The target was arsenate reductase from Pseudomonadota.

Target sequence: MLKEYKATIYHNPACGTSRNVLKVMEDAGYQVEIIEYLKTGWNKEVLTSLLEQAGLTPKSALRVNKTPAESLGLTAENVKEKQILDAMIQYPELVNRPLVKTDRGVKMCRPSEQVLSLLEIWPQGPYYKEDGEMMIDEHNQIVNSSK

Starting binder sequence: NEARFQQQANRILNRLRRLRQDREEARRYSRRQLRQMFREGMRELRRLARQAGISPGEAEEVYQVLRREFEKLLRSL

Predicted starting complex, target first:
Amino acid sequence: MLKEYKATIYHNPACGTSRNVLKVMEDAGYQVEIIEYLKTGWNKEVLTSLLEQAGLTPKSALRVNKTPAESLGLTAENVKEKQILDAMIQYPELVNRPLVKTDRGVKMCRPSEQVLSLLEIWPQGPYYKEDGEMMIDEHNQIVNSSK
Amino acid sequence: NEARFQQQANRILNRLRRLRQDREEARRYSRRQLRQMFREGMRELRRLARQAGISPGEAEEVYQVLRREFEKLLRSL
Repeated sequence: MLKEYKATIYHNPACGTSRNVLKVMEDAGYQVEIIEYLKTGWNKEVLTSLLEQAGLTPKSALRVNKTPAESLGLTAENVKEKQILDAMIQYPELVNRPLVKTDRGVKMCRPSEQVLSLLEIWPQGPYYKEDGEMMIDEHNQIVNSSK
Repeated sequence: NEARFQQQANRILNRLRRLRQDREEARRYSRRQLRQMFREGMRELRRLARQAGISPGEAEEVYQVLRREFEKLLRSL
């Protein structure tokens, strides 16, 4: 009988990190539910639960570059976490990506090799990111990226 | 070995299930292309079973699961 490995990815297909994470999970043999959060938006209770499980706050999960975070005042010294969370519901792009959930937990997988700690099984090394950078070496160990 | 056989079987299964759930993606392939893709995947799976020394009975159980999922995909088209 086949052992099934399931995961959920909150995915942005325009993001290289998000694409690398999805690809390695699929190549590892995971059945991946893909949620394009920019299209669906975030449910507040779901996002709150995901961030808590990942050990993150809205502030630590906030995407600043290429978002309205600064213009919305979300980078201000005295901003409240509730303000950031409420904005994330209105502007889904404010949440960094990708968030990944497996039976092992939830993690913000940036850089992409962070996903490997959530996986019970990995692709055979050597394994490469789409830009040719090695993710898993020939000894089946993680290659940490400085980028 | 046995982990690699399981991994390849899961990759085939997950692909078949995704194509069945996403009809727009499935329609990008002809029935002939789908048969060829499945045949190629199964050929590799049989190779891995031989390399891992998996019993014919255990391997056949996996093959039948995959064949049933492939038949479901074709019927859904």

All structures and outcomes described here were predicted by computation, and none was measured in an experiment.

The first mutant, A3→L + V65→Y, gave a predicted gain over the starting design. A3, on the binder's first helix, had only grazed target I121, whereas the longer leucine packed against it, a plausible hydrophobic benefit. Position 65, on the fourth helix, made no stable contact with either side chain. Elsewhere, binder R17 gained a hydrogen bond to target Q31, and binder R11 lost its salt bridge to target D27. Neither change was tested alone, and both were kept in the incumbent, the best design so far.

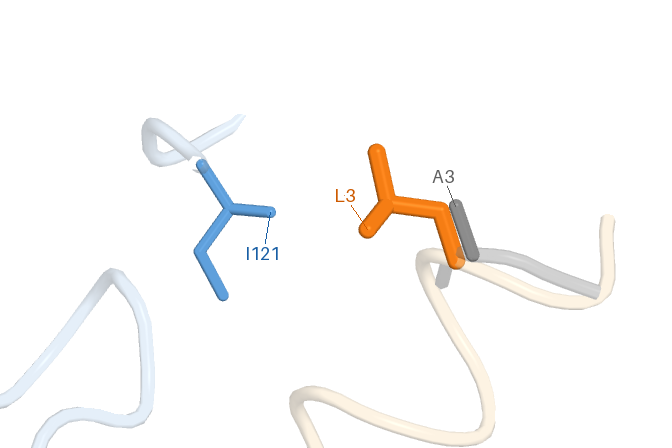
The A3→L change beside target I121, with the old side chain in gray, the new one in orange and target residues in blue. The close-ups each come from a single predicted structure, whose polar contacts are dashed; the discussion ignores those that don't recur across predictions.

N10→L + R15→K + G53→R + R67→E outperformed the incumbent in silico. Only position 10 lay in steady contact with the target. The asparagine had hydrogen-bonded to the backbone of target K3 and rested on G29; leucine gave up that bond but packed against L2, Y5 and G29, a largely nonpolar patch. This better match may have outweighed the loss of hydrogen bonds from binder R4 to target W122 and Q124, and of packing between binder V62 and target L2. The leucine's share could not be separated, and all four changes were carried forward.

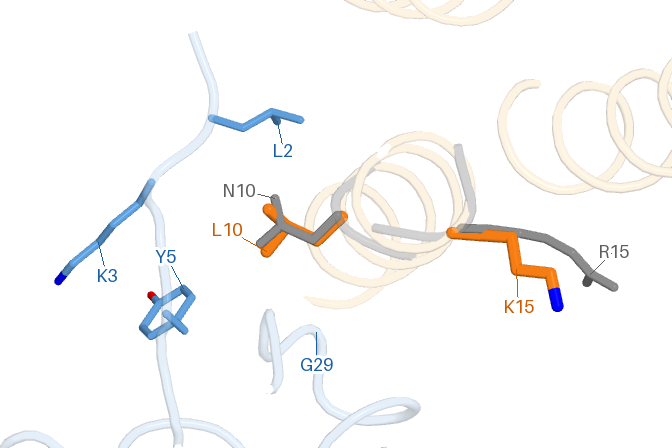
N10→L and R15→K, shown with target L2, K3, Y5 and G29.

R11→Y produced a predicted loss and was dropped. In the incumbent, R11 packed on target D27 and again formed a salt bridge with it, despite lying near the like charge of target K23. Tyrosine barely reached E26 and D27. These acidic residues probably suited a flexible cation better than a neutral ring.

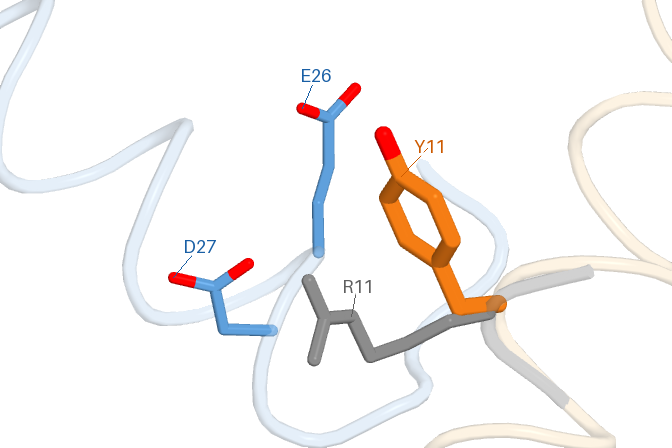
R11→Y next to target E26 and D27.

A9→Q + R11→H + N14→T + R17→V underperformed by a wide margin in silico, and the mutant could not be placed reliably on the target. In the incumbent, A9 packed on target L2, R11 and R17 formed salt bridges with target D27 and E4, and N14 hydrogen-bonded to the backbone of target G29 and Y30 while resting on Q31. Shortening or neutralizing so many polar side chains along the first helix likely removed much of its grip.

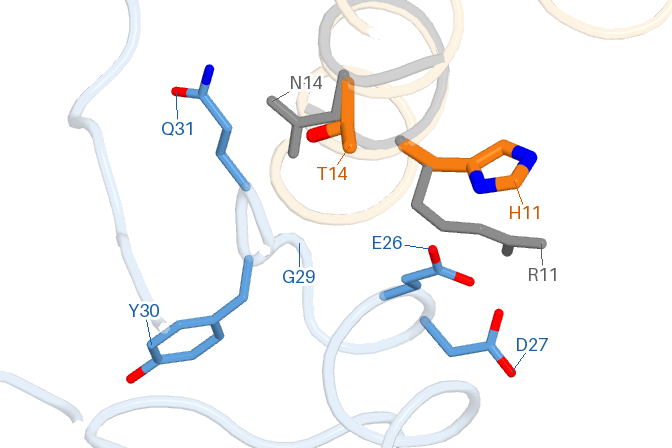
R11→H and N14→T laid onto the incumbent's pose, with target E26, D27, G29, Y30 and Q31.

A large predicted loss followed from Q7→N + L10→K, which left the binding mode uncertain. Binder Q7 had packed on target A28 and hydrogen-bonded to the backbone of both A28 and W122, linking distant parts of the target sequence. Asparagine kept the amide but perhaps lacked the reach, while lysine would have brought a charge to the nonpolar patch held by L10. Either change could have been responsible.

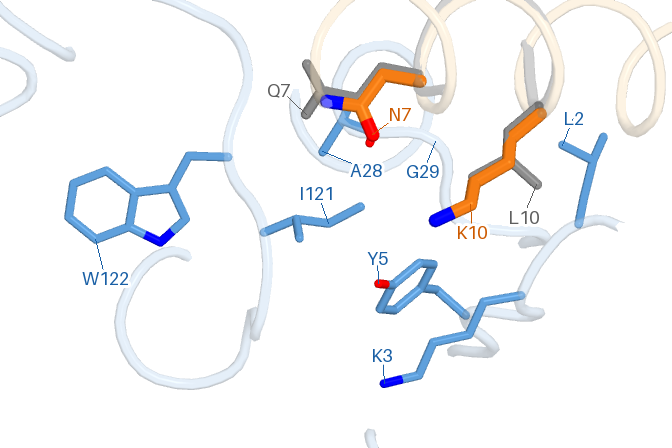
Q7→N and L10→K laid onto the incumbent's pose, among target L2, Y5, A28, G29 and W122.

N14→F alone caused a large predicted loss. Phenylalanine packed against target G29, Y30 and Q31, but its ring could not replace the asparagine's hydrogen bonds to the backbone there. Binder L10 also lost contact with target Y5, although binder R4 regained a hydrogen bond to target Q124. The result suggested that satisfying the backbone of this target loop mattered more than covering it.

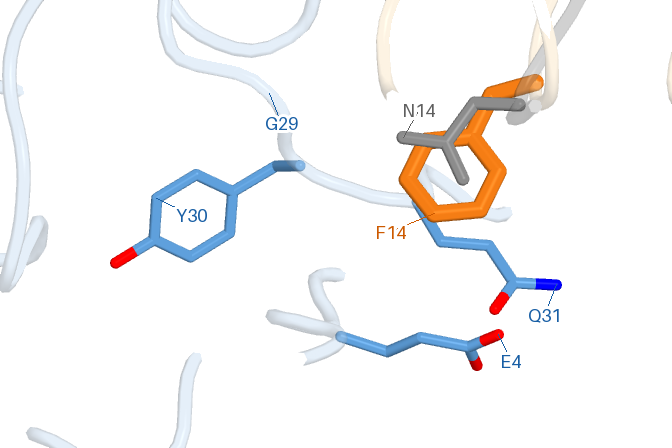
N14→F against target G29, Y30 and Q31.

R4→T + N14→E fell far below the incumbent in silico, with no dependable model of the complex. Binder R4 had only brushed target Q124, which made position 14 the likelier cause. Glutamate was longer than asparagine and, when charged, could not donate a hydrogen bond to a backbone carbonyl.

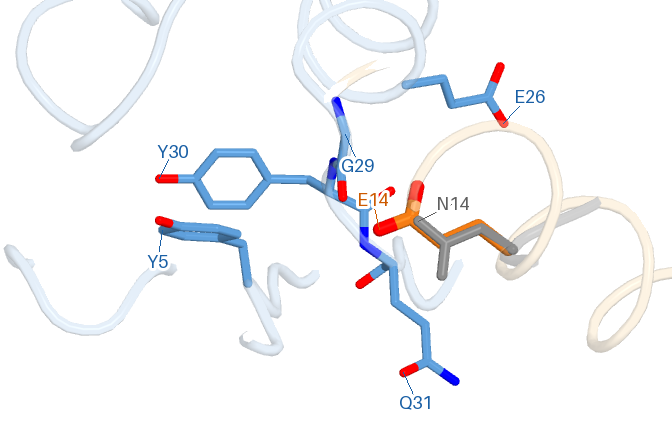
N14→E laid onto the incumbent's pose, near target E26, G29, Y30 and Q31.

For Q6→L + L10→Y + R11→H + N14→H, the predicted loss was large and the placement on the target unresolved. Binder Q6 had made only glancing contact with target K3 and Y5, but the other changes put rings in place of the leucine on the nonpolar patch, the arginine at target D27 and the backbone-binding asparagine. Crowding and lost polar bonds were both plausible.

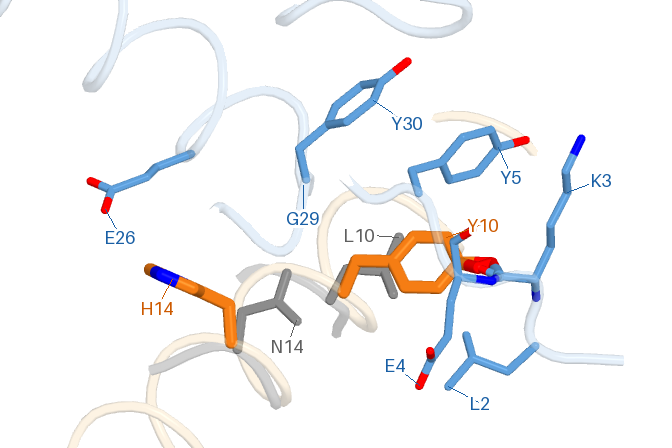
L10→Y and N14→H, with target L2, Y5, E26, G29 and Y30.

R20→V yielded a predicted gain and entered the incumbent. Neither side chain at this position on the first helix engaged the target steadily, so the contacts did not explain the improvement.

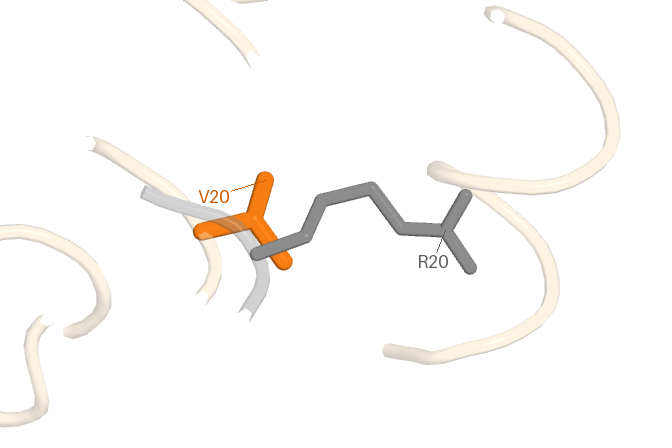
R20→V, with no target residue close enough to be drawn.

Q7→W + N14→Q + R18→K + Y65→N strongly underperformed in silico and lacked a credible docked structure. In the updated incumbent, R18 formed a salt bridge with target E26, hydrogen-bonded to the V32 backbone and packed on I34. Binder Y65 now lay against target L2 and E4 and hydrogen-bonded to E4. The shorter lysine and asparagine may have failed to span these partners, while the larger side chains at 7 and 14 may have disturbed the bonds to the target backbone.

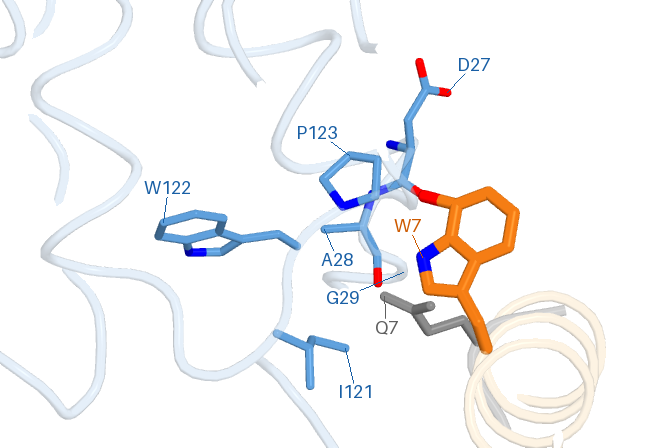
Q7→W near target A28, G29, I121 and W122.

Q7→M + L10→T + N14→T + E61→A led to a large predicted loss, and no pose could be trusted. Methionine had no amide to bond with the backbone of target A28 and W122. Threonine offered less nonpolar surface than L10, which by now also touched target E4, and less reach than N14; it also tends to fit helices poorly. Binder E61 had scarcely met target M1 and probably mattered less.

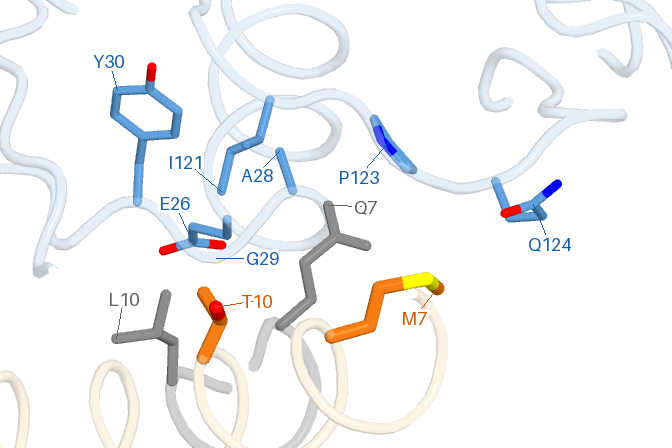
L10→T and Q7→M laid onto the incumbent's pose, with target A28, G29, Y30 and I121.

With N1→S + L34→F + E58→V + Q64→R, the binder outperformed the incumbent in silico, and all four changes were retained. They lay at the binder's N-terminus and on its third and fourth helices, and none held a lasting target contact before or after. An effect on the binder's own fold was possible, but the interface offered no explanation.

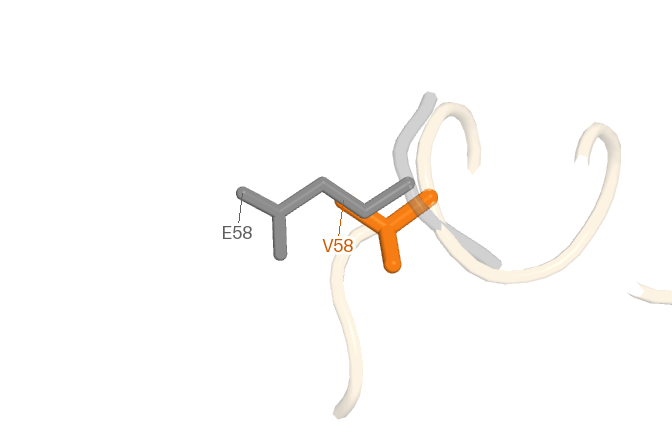
E58→V, with no target residue within drawing range.

Q7→F + R18→K incurred a large predicted loss, with no well-defined complex. Phenylalanine could not reproduce the hydrogen bonds of Q7 to the target backbone. Lysine preserved the charge of R18, but lacked the broad guanidinium group that presumably let arginine engage target E26 and the V32 backbone together. The two effects were not separable.

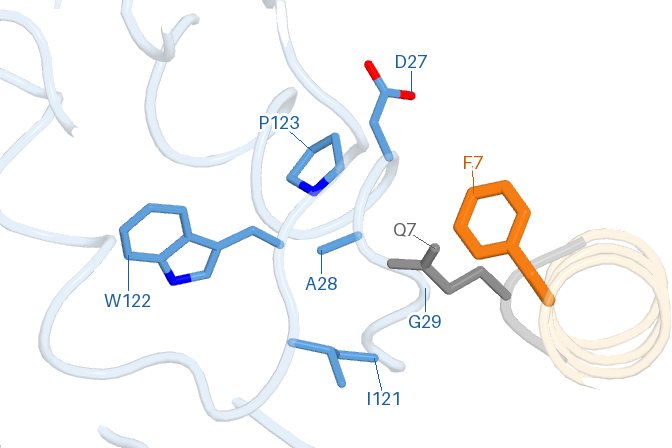
Q7→F beside target A28, G29, I121 and W122.

R11→N + R17→E + Q21→N + Y65→R performed far worse in silico and could not be docked with confidence. Binder R11 had packed on target D27 and bonded to its backbone, while Q21 had only skimmed target Q31. Binder R17 and Y65 had both engaged target E4. Glutamate at 17 would have replaced a salt bridge with repulsion, and an arginine at 65, though complementary in charge, evidently did not rescue the combination.

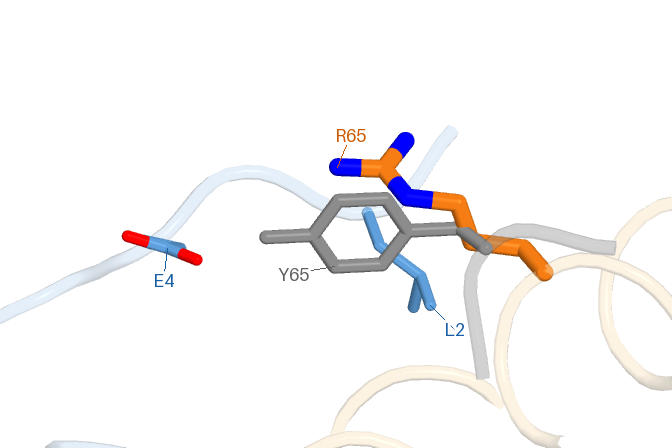
Y65→R near target L2 and E4.

The predicted loss from Q7→V + L10→M + L66→I + E69→V was also large, and the mutant's position on the target was indeterminate. On the fourth helix, L66 had barely met target L2, and E69 had sat near the like charge of target E4. Any relief from removing that charge was apparently outweighed, perhaps because valine could not make the backbone hydrogen bonds of Q7 or because methionine fitted the nonpolar patch less well than L10.

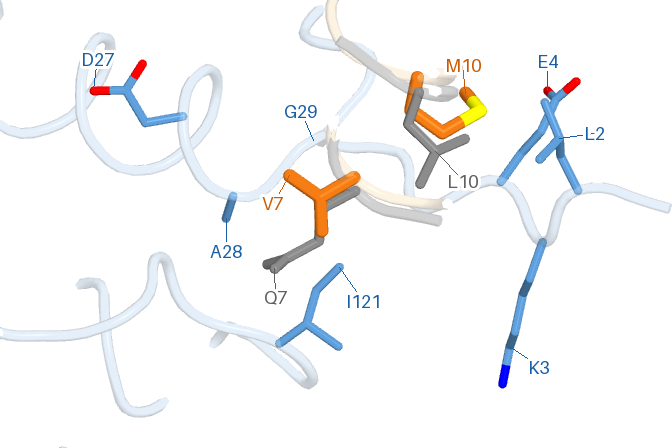
L10→M and Q7→V, with target L2, E4, A28, G29 and I121.

R17→E by itself gave a large predicted loss. Glutamate kept a hydrogen bond to target Q31 but lost the arginine's packing on that residue and its salt bridge to target E4. Binder Q6, L10 and R18 also lost packing on target L2, E4 and I34, respectively, although binder A9 settled against L2. Reversing the charge beside E4 thus appeared to unsettle contacts along the helix.

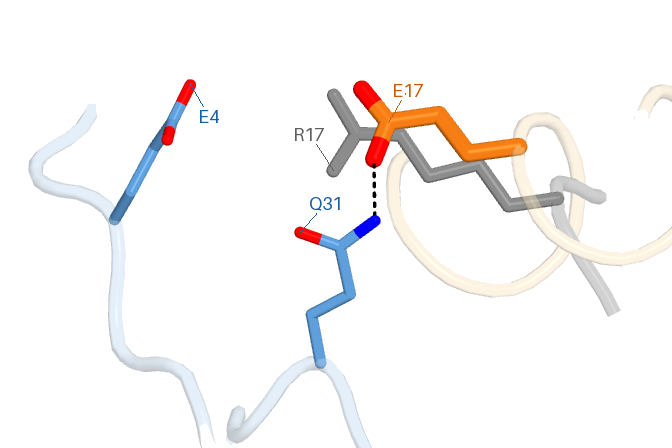
R17→E with target E4 and Q31.

Q6→V + R18→M underperformed markedly in silico. Valine packed on target L2, as Q6 had in this incumbent. Methionine, however, only grazed target E26, forfeiting the salt bridge, the hydrogen bond to the V32 backbone and the packing on I34. Binder L10 also lost contact with target E4, and binder R11 lost its bond to the D27 backbone. Position 18 was the more probable cause, though it was not changed alone.

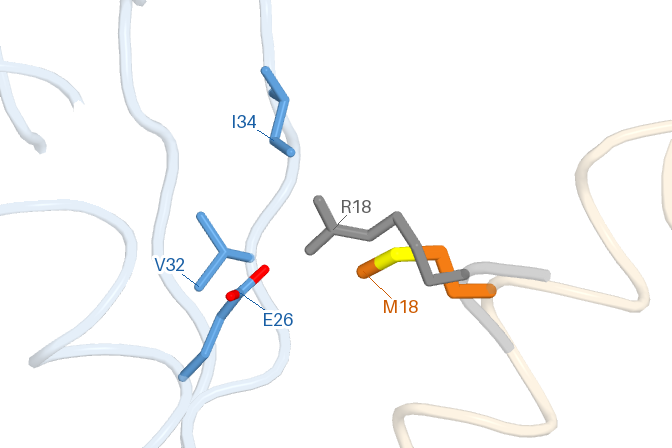
R18→M near target E26, V32 and I34.

A9→L + L13→F + R17→Y + Y65→L brought a large predicted loss and no reliable binding geometry. Binder A9 and L13 had been in marginal contact with target L2 and E4, respectively, and larger side chains may have crowded that segment. The other changes removed both the salt bridge from R17 and the hydrogen bond from Y65 to target E4, likely leaving its carboxylate poorly partnered.

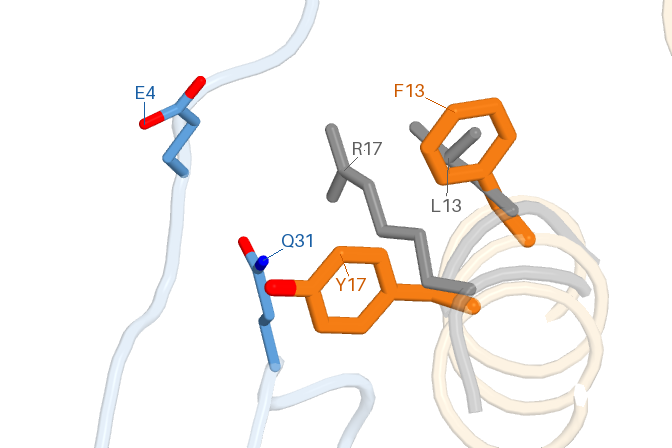
R17→Y and L13→F, with target E4 and Q31.

The best design overall combined A3→L + V65→Y, N10→L + R15→K + G53→R + R67→E, R20→V, and N1→S + L34→F + E58→V + Q64→R. It far outperformed the starting design in silico, and its interface was predicted with confidence.

Final binder sequence: SELRFQQQALRILNKLRRLVQDREEARRYSRRQFRQMFREGMRELRRLARQARISPGVAEEVYRYLEREFEKLLRSL

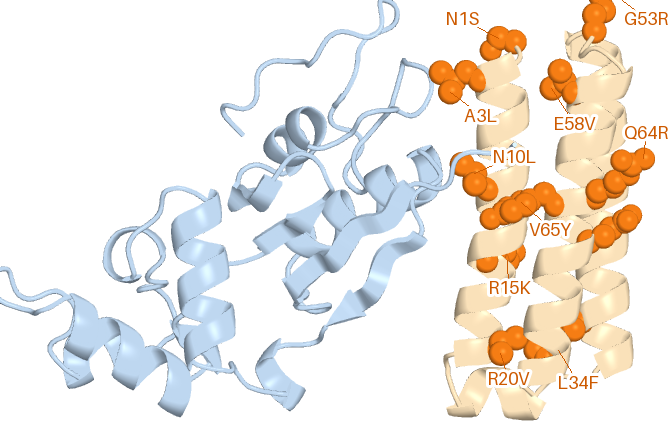
The final complex, with the target in pale blue, the binder in pale orange and side chains that differ from the start as orange spheres.

Overall, the predictions favored a binder whose first helix carried the interface through positions 7, 10, 11, 14, 17 and 18. They favored amides directed at the target backbone, with Q7 reaching A28 and W122 and N14 reaching G29 and Y30, and a leucine at 10 against target L2, E4, Y5 and G29. Arginines suited the acidic residues: R11 at target D27, R17 at E4 and Q31, and R18 at E26, V32 and I34. Binder Q6, E61 and Y65 added contacts with the target's N-terminal segment, where Y65 both packed and hydrogen-bonded to E4. The clearest features to avoid, each tested singly, were a neutral aromatic ring at 11 or 14 and a negative charge at 17. Replacing Q7, L10 or R18, even conservatively, was also disfavored, but that evidence came only from mutants with several changes.